# Nanobody substitutions against a Chloracidobacterium DUF4286 protein

The target is a DUF4286 family protein from Chloracidobacterium sp., possibly a single domain of it.

Target sequence: MIDRLSEIMITYEITATVQAELIESYENYMIDRHIPHLMETGCFATAIFSRNNARYRIRYEAHDREALSRYLKEHASRLRDDFADHFPTGIELSRDTWDVLTAFYSE

Starting nanobody, numbered sequentially along the chain: QVQLVESGGGLVQAGGSLRLSCAASGSTSNFDIMGWYRQAPGKQRELVAAILIIGLEDYADSVKGRFTLSRDNAKNTVYLQMNSLKPEDTAVYYCNVDDIRDYWGQGTQVTVSS

Predicted complex (target, then binder):
């Protein structure tokens, strides 16, 4: 019971605001390359990529705190470098993490 | 564009204490990793201590129990409390953040005399 917090999934949430000229290339890059490569690390169970006009949100559900820690230490730098090479300007990013208390699913 | 301003370095006798601070400006976003590296003359830059976005702290073995990280999210500032300082802790200490790109401070000199 006391170790339950270390076993809790963590939402790693990235929000992006994208200049109009970059929207199509950003969406294609994220869908075809960045998100798949991030998922290939094995650190995340799911990813949900969403849009509201020129604002985007990716919710990555890390398996637990150790998995997110491993992603940050071992993988994040190269994924960020690849992003920066494709989009050196024009995109504002922000990051948050959330402890996942529970999830409900319909059948 | 992120700017890092380090402060708190100086000359101290062995066994003494110093507190380094690093203030980040130009971004309101959380950073994946914030931390301190150090480089002594003739040596490679090495990690001293870092804090991940999830709050996990990571310390070099040589400083465990003597150095403590803390973070003030409201000021976007990270601190390194250095206690029981030894001459081998003498180095330039650099603040680093991992965002879209790596950002580094200008460095602050810590000198520990025997």
């Amino acid at each position: 019971m006391i170790d339950r917090l270390s076993e809790i999934m963590i939402t790693y949430e990235i929000t992006a605001t994208v200049q109009a000229e970059l929207i199509e290339s950003y969406e294609n890059y994220m869908i075809d390359r960045h998100i798949p490569h991030l998922m290939e690390t094995g650190c995340f169970a799911t990813a949900i990529f969403s849009r509201n006009n020129a604002r985007y949100r990716i919710r990555y559900e890390a398996h637990d705190r150790e998995a997110l820690s491993r992603y940050l230490k071992e993988h994040a730098s190269r994924l960020r470098d690849d992003f920066a090479d494709h989009f050196p300007t024009g995109i504002e990013l922000s990051r948050d993490t959330w402890d996942v208390l529970t999830a409900f699913y319909s059948e | 564009q992120v700017q890092l301003v380090e402060s708190g370095g100086g000359l101290v006798q062995a066994g003494g204490s110093l507190r380094l601070s690093c203030a980040a400006s130009g971004s309101t976003s959380n950073f994946d990793i914030m931390g301190w590296y150090r480089q002594a003359p003739g040596k490679q830059r090495e990690l001293v201590a870092a804090i991940l976005i999830i709050g996990l702290e990571d310390y070099a073995d040589s400083v465990k129990g003597r150095f403590t990280l803390s973070r003030d999210n409201a000021k976007n500032t990270v601190y390194l409390q250095m206690n029981s300082l030894k001459p081998e802790d003498t180095a330039v200490y650099y603040c680093n953040v991992d965002d879209i790109r790596d950002y580094w401070g200008q460095g602050t000199q810590v000198t520990v005399s025997s």

All structures and outcomes here are computed, and none has been checked by measurement.

## Design 1: I to Y at positions 53 and 99 becoming tyrosine

The nanobody takes I to Y at position 53 and D to Y at position 99. In CDR2, I53 lies against target strand residues R95 and T97. In CDR3, D99 forms a salt bridge with target R95 and a backbone hydrogen bond to target R80.

The design underperforms the starting sequence by a wide margin in silico. It has no reliable pose, so either added bulk or the lost charge could be responsible.

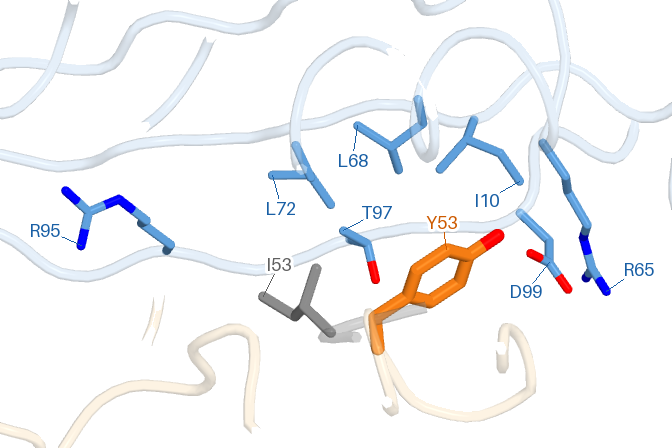
I to Y at position 53 near target L72, R95 and T97, with the old side chain gray, the new one orange and target residues blue. Only one of the repeated predictions is pictured each time, with dashes for its possible hydrogen bonds; a bond that most other predictions lack is treated as absent in the text.

## Design 2: I to M at position 33, D to L at position 98

I33, in CDR1, only grazes target L72, while D98, in CDR3, rests against target R80 and pairs with its charge.

With M33 and L98, the nanobody is predicted to bind more weakly. M33 reaches target K73 and L98 meets A76 and S77, but the R80 salt bridge disappears. Binder S29 and N30 also lose contacts with target strand residues 94 to 96. The new packing apparently fails to cover these losses.

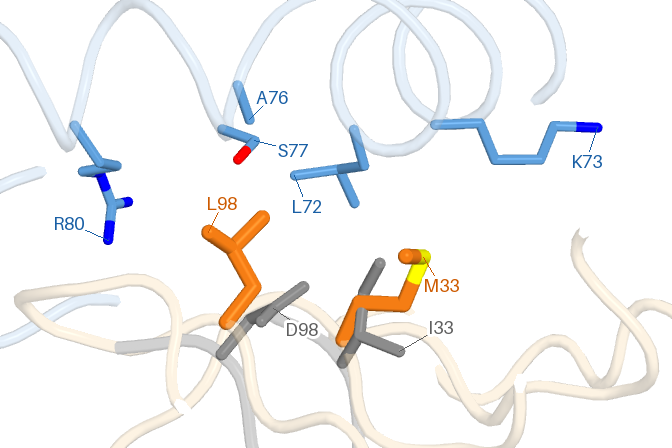
D to L at position 98 and I to M at position 33, with target L72, K73, A76, S77 and R80.

## Design 3: D to N at position 32, I to V at position 33

CDR1 residue D32 bridges target R80 and R95, hydrogen-bonds to Y12 and lies against L72. Its neighbor I33 is peripheral.

Predicted binding is far worse with N32 and V33, and no dependable pose emerges. Asparagine keeps aspartate's shape without its charge, so leaving the arginines uncompensated is a likely cause, although valine may contribute.

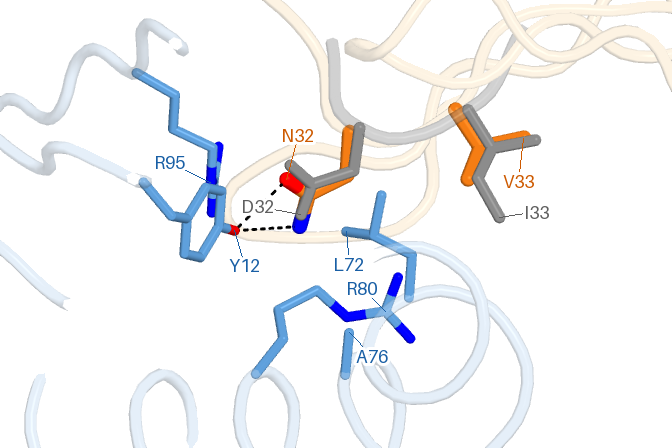
D to N at position 32 and I to V at position 33, with target Y12, L72, R80 and R95.

## Design 4: I to R at position 33

A long, charged side chain replaces binder I33, which brushes target L72.

The design performs about the same in silico. R33 finds no lasting partner, and added contacts elsewhere, including a salt bridge from binder D102 to target R80, bring no net gain. Position 33 seems to contribute little.

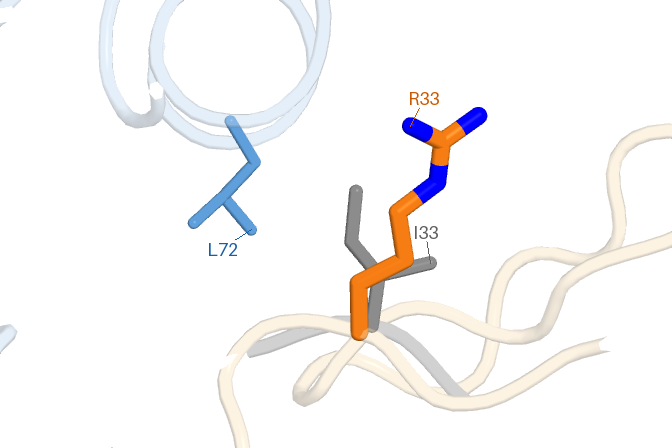
I to R at position 33 beside target L72.

## Design 5: I to Y at position 54

CDR2 residue I54 sits between target helix residues L68 and S69 and strand residue T97, with its backbone hydrogen-bonded to R65.

Tyrosine makes this a much poorer predicted binder, without a trustworthy pose. The space between helix and strand probably suits a compact aliphatic group better than a long ring with a polar tip.

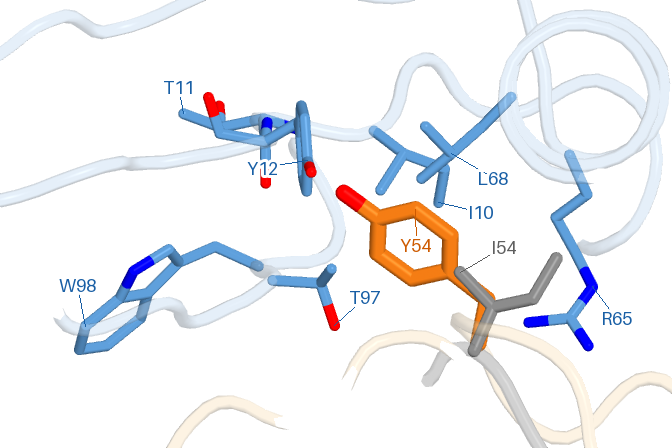
I to Y at position 54, overlaid on the earlier design's pose, with target Y12, R65, L68 and T97.

## Design 6: F to P at position 31, D to S at position 102

Neither F31 in CDR1 nor D102 in CDR3 holds a consistent contact with the target.

This pair outperforms the starting sequence in silico and becomes the running best. P31 lightly touches target R95, and S102 is at the fringe of target D81. Binder I53 gains packing with target L72 and binder D99 a backbone hydrogen bond to R95, while S29 and N30 give up some strand contacts. Proline may stiffen CDR1, and serine may relieve repulsion from D81, but their effects cannot be separated.

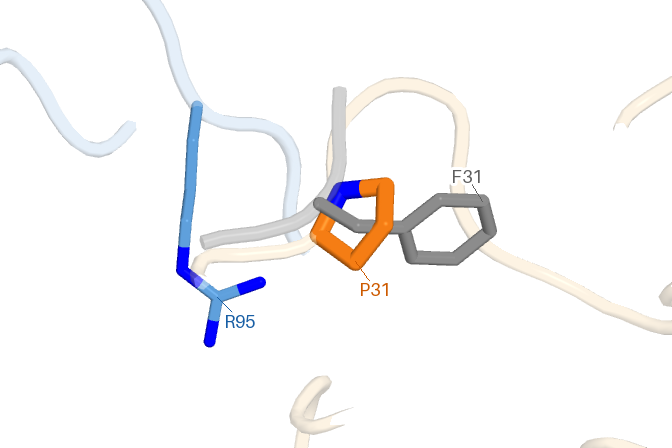
F to P at position 31 beside target R95.

## Design 7: D to L at position 98

On the running best, leucine alone replaces the aspartate that packs and pairs with target R80.

The nanobody is predicted to bind far more weakly. L98 covers target A76, S77 and R80, but the salt bridge goes, and binder D32, L52 and I53 lose packing with target R95, K73 and L72, respectively. In this background, leucine appears to unsettle the other loops.

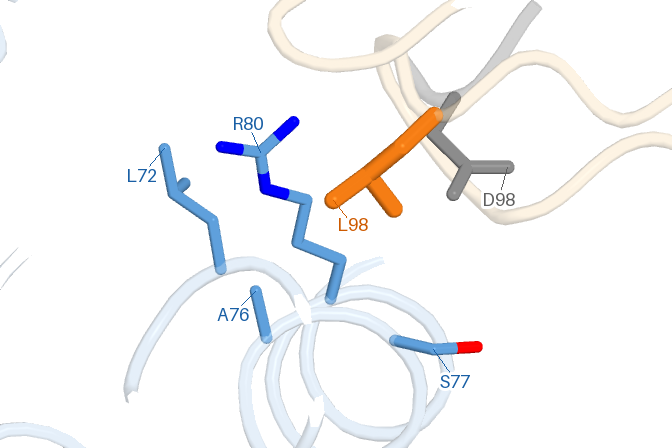
D to L at position 98 with target L72, A76, S77 and R80.

## Design 8: L to E at position 56, I to F at position 100

L56, in CDR2, skims target S69 and K73. I100, in CDR3, lies against target A84 and L93.

The design is predicted to bind more tightly, and both substitutions join the running best. E56 hydrogen-bonds to target S69 and forms a salt bridge with K73, while F100 extends its hydrophobic contact to target F83. Binder D99 loses its backbone bond to target R80. Glutamate suits the polar helix face and phenylalanine the nonpolar patch, so either or both could explain the gain.

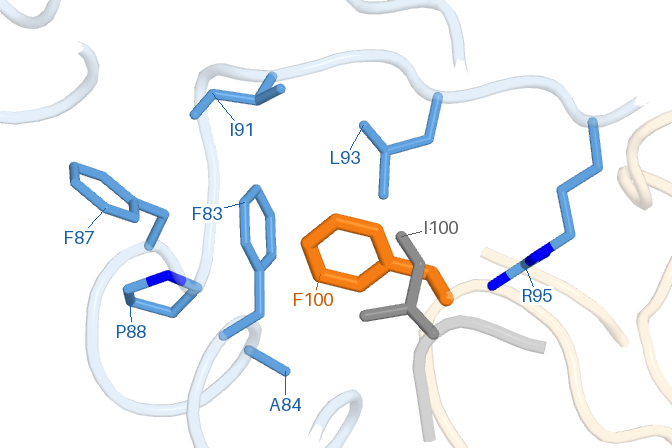
I to F at position 100 among target F83, A84, F87, I91 and L93.

## Design 9: N to G at position 30, D to Q at position 99

Both original residues engage target R95: binder N30 hydrogen-bonds to its backbone, and binder D99 pairs with its charge.

With G30 and Q99, the design underperforms the running best in silico. Glycine retains only a glancing contact. Q99 makes backbone hydrogen bonds to target R80 and R95 but cannot form a salt bridge. A looser hold on R95 is the likely cost.

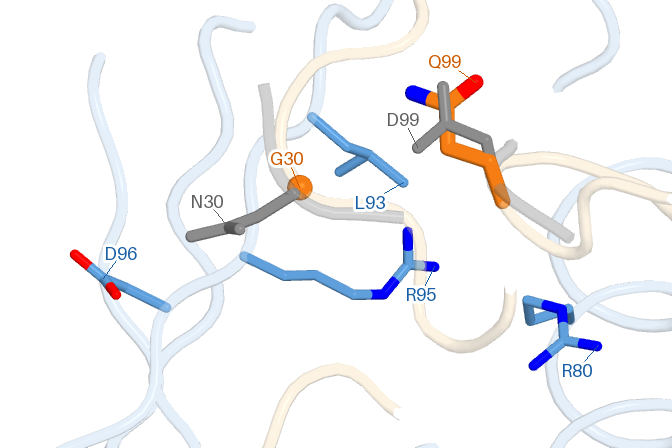
D to Q at position 99 and N to G at position 30, with target R80, R95 and D96.

## Design 10: D to I at position 32, D to G at position 98

Binder D32 and D98 both form salt bridges with target R80, and D32 also engages R95 and Y12.

The result is a far poorer predicted binder. I32 fits against target L72, R80 and R95 without the polar bonds, and G98 hardly reaches R80. Binder D99 and S102 add hydrogen bonds to that arginine, but these seem an inadequate replacement for the missing carboxylates.

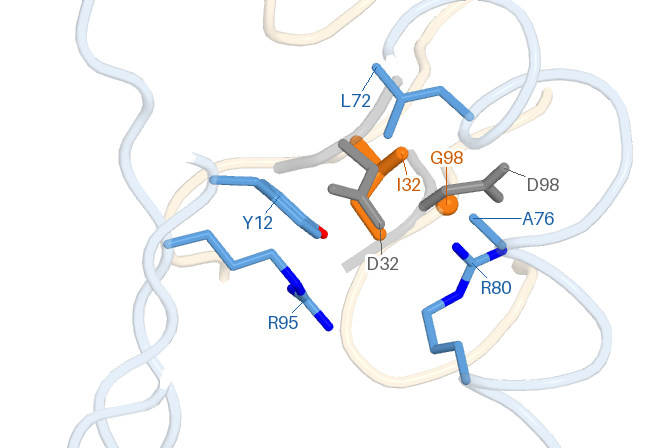
D to I at position 32 and D to G at position 98, with target Y12, L72, R80 and R95.

## Design 11: I to L at position 33, I to G at position 53

Binder I33 is at the edge of target L72, whereas I53 spans L72, R95 and T97.

Binding is predicted to be much worse. L33 meets target K73, but G53 has no persistent contact. Binder L52 loses target L72, and E56 loses its K73 salt bridge. Since position 33 tolerates even arginine, removing the hydrophobic side chain at 53 is the likelier cause.

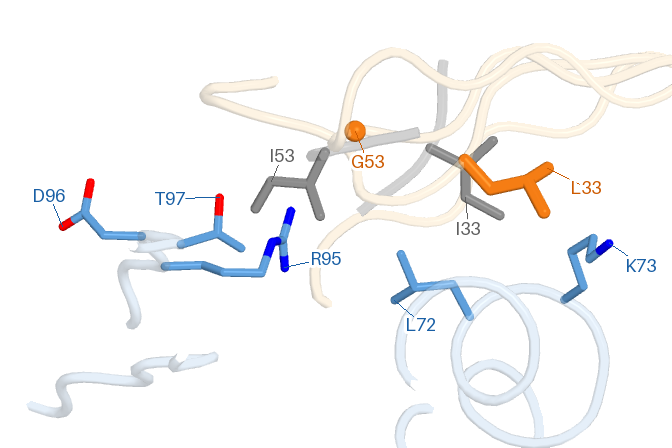
I to G at position 53 and I to L at position 33, with target L72, K73, R95 and T97.

## Design 12: T to N at position 28, I to M at position 33

These CDR1 residues make only faint contacts, T28 with target L93 and I33 with target L72.

Predicted binding is essentially unchanged, and neither substitution is kept. N28 hydrogen-bonds to the target L93 backbone, while M33 has no regular partner. A bond at the rim may do little more than replace one to water.

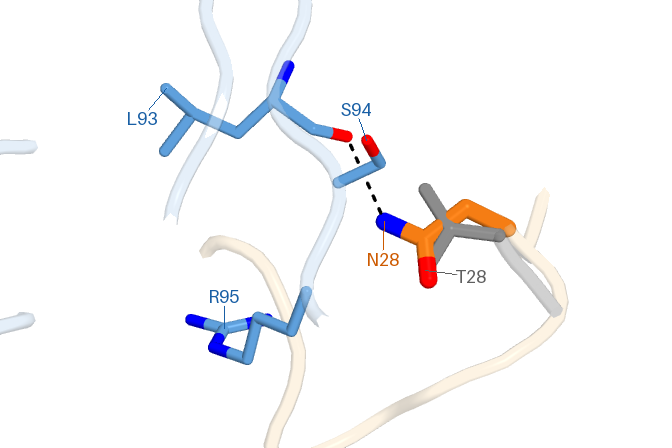
T to N at position 28 with target L93, S94 and R95.

## Design 13: P to E at position 31, D to I at position 32

Binder P31 just reaches target R95, and D32 bonds to target Y12, R80 and R95.

The design falls far below the running best in silico and yields no credible pose. An acid next door does not rescue the loss of D32, which suggests that exact placement of the charge matters, though losing proline may also hurt.

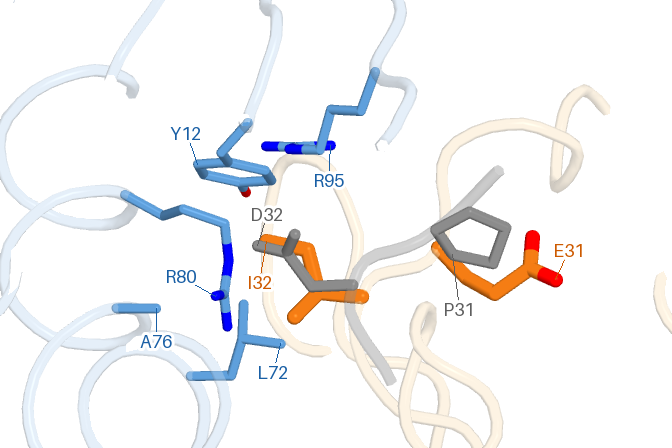
D to I at position 32 and P to E at position 31, with target Y12, L72, R80 and R95.

## Design 14: D to L at position 98

Binder D98 still packs and pairs with target R80, in a running best that now carries E56 and F100.

Here leucine is predicted to bind better, and the design becomes the running best. L98 again covers target A76, S77 and R80, but without the packing losses of design 7. Binder N30 and D99 gain backbone hydrogen bonds to target R95 and R80, respectively, while binder R101 loses a bond to the target A84 backbone. E56, F100 or both may steady the pose enough for hydrophobic packing to outweigh the salt bridge.

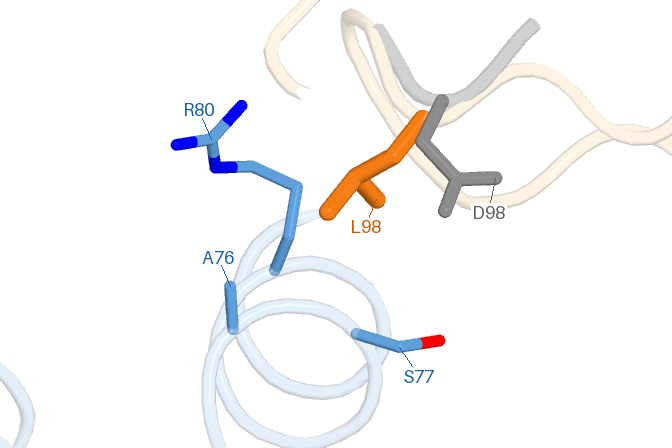
D to L at position 98 against target A76, S77 and R80.

## Design 15: T to S at position 28

In the running best, binder T28 has no sustained target contact.

Serine neither outperforms nor underperforms it in silico. S28 hydrogen-bonds to target R95, but again an extra bond from this edge position appears to be worth little.

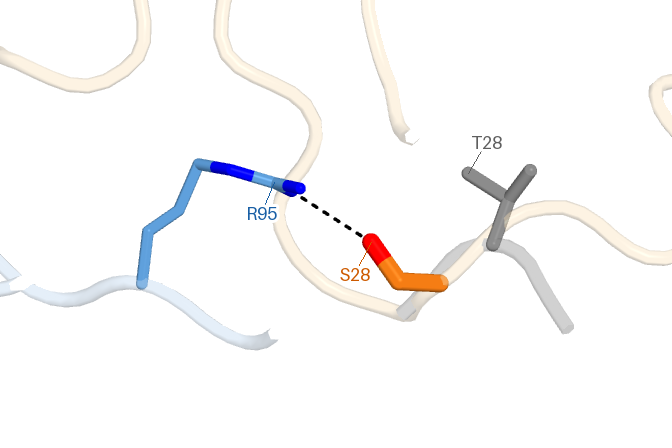
T to S at position 28 beside target R95.

## Design 16: I to L at position 33, D to S at position 58

Binder I33 grazes target L72, and CDR2 residue D58 lies along target K73 in a salt bridge.

The design is a comparable predicted binder, so the running best stands. S58 hydrogen-bonds to K73, L33 stays marginal, and binder framework residue L47 meets the lysine. Binder E56 loses its salt bridge, and L52 and I53 lose target L72. The contacts do not explain why this costs so little.

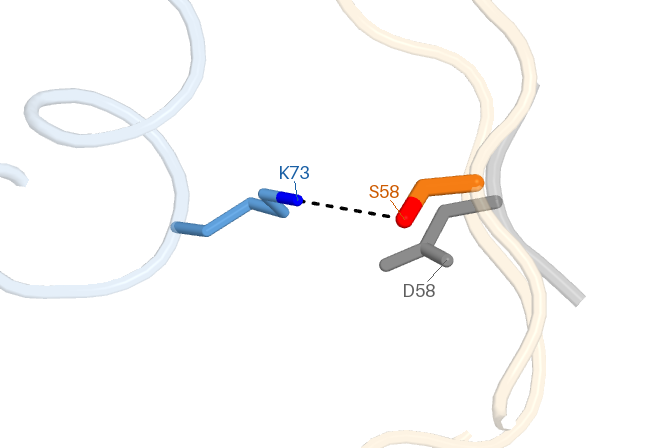
D to S at position 58 beside target K73.

## Design 17: D to V at position 58

Valine alone replaces the binder aspartate paired with target K73.

Predicted binding holds level, and the substitution is not kept. V58 preserves packing against the lysine. With binder E56 nearby, the charge at position 58 seems dispensable.

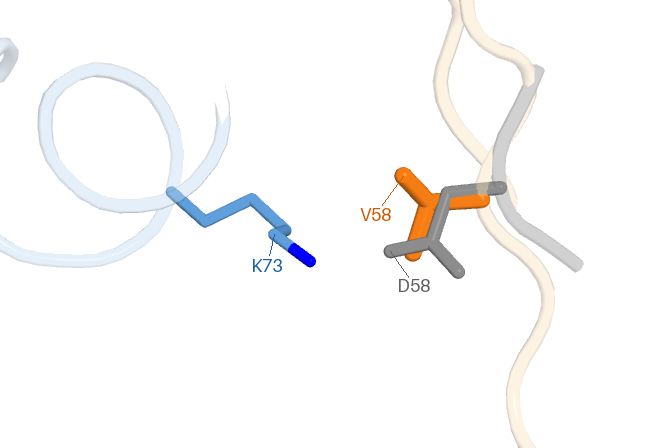
D to V at position 58 beside target K73.

## Design 18: N to E at position 30, F to V at position 100

Binder N30 hydrogen-bonds with target R95, and F100 fills the patch formed by target F83, A84 and L93.

This design is predicted to bind much more weakly. E30 makes no stable contact, and V100 only skims target R80, A84 and R95. Binder I53 and E56 lose contacts too. Valine is probably too small for the patch, but the lost N30 bonds may share responsibility.

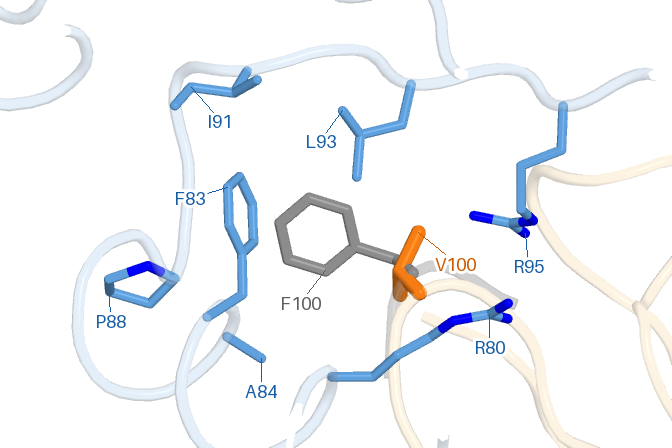
F to V at position 100 among target F83, A84, I91 and L93.

## Design 19: T to S at position 28, D to V at position 58

Binder T28 is largely free of the target, while D58 pairs with target K73.

Together the substitutions match the running best in silico and are not retained. S28 bonds to target R95 and V58 rests against K73, as each does alone, with no sign of cooperation.

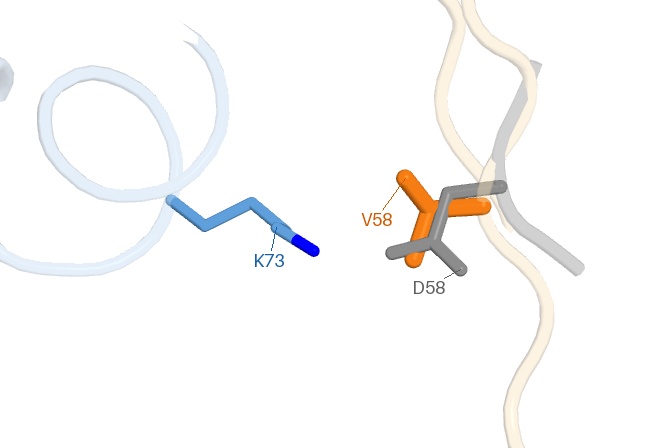
D to V at position 58 with target K73.

## What the predictions favor

Design 14 is the overall best, with a confidently modelled interface and far better predicted binding than the starting nanobody. It carries P31, E56, L98, F100 and S102.

Final sequence: QVQLVESGGGLVQAGGSLRLSCAASGSTSNPDIMGWYRQAPGKQRELVAAILIIGEEDYADSVKGRFTLSRDNAKNTVYLQMNSLKPEDTAVYYCNVLDFRSYWGQGTQVTVSS

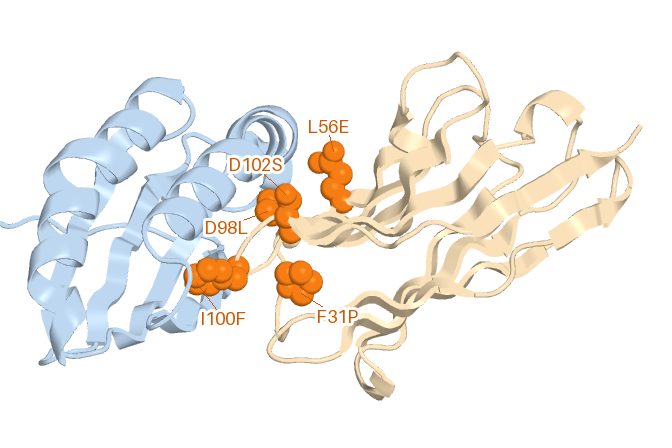
The final complex, with the target pale blue, the binder pale orange and side chains that differ from the start as orange spheres.

The predictions favor acidic and polar groups around target R80 and R95. Binder D32 bridges both arginines, D99 pairs with R95, and N30 holds the strand backbone. Every design replacing one of these underperforms, though always alongside another substitution.

Hydrophobic contacts flank this center. Binder L52, I53 and I54 place aliphatic side chains against the target's L68 to K73 helix and neighboring strand, while the patch at target F83, A84 and L93 appears to suit phenylalanine at position 100. Leucine at 98 is favored only in the background containing E56 and F100.

At the edges, binder E56 complements target S69 and K73, and binder R101 and S102 meet target D85 and D81. Positions 28, 33 and 58 tolerate change but offer no predicted gain. The predictions argue against removing the charge at 32 or 99, placing tyrosine at 53 or 54, and shrinking the side chains at 53 or 100.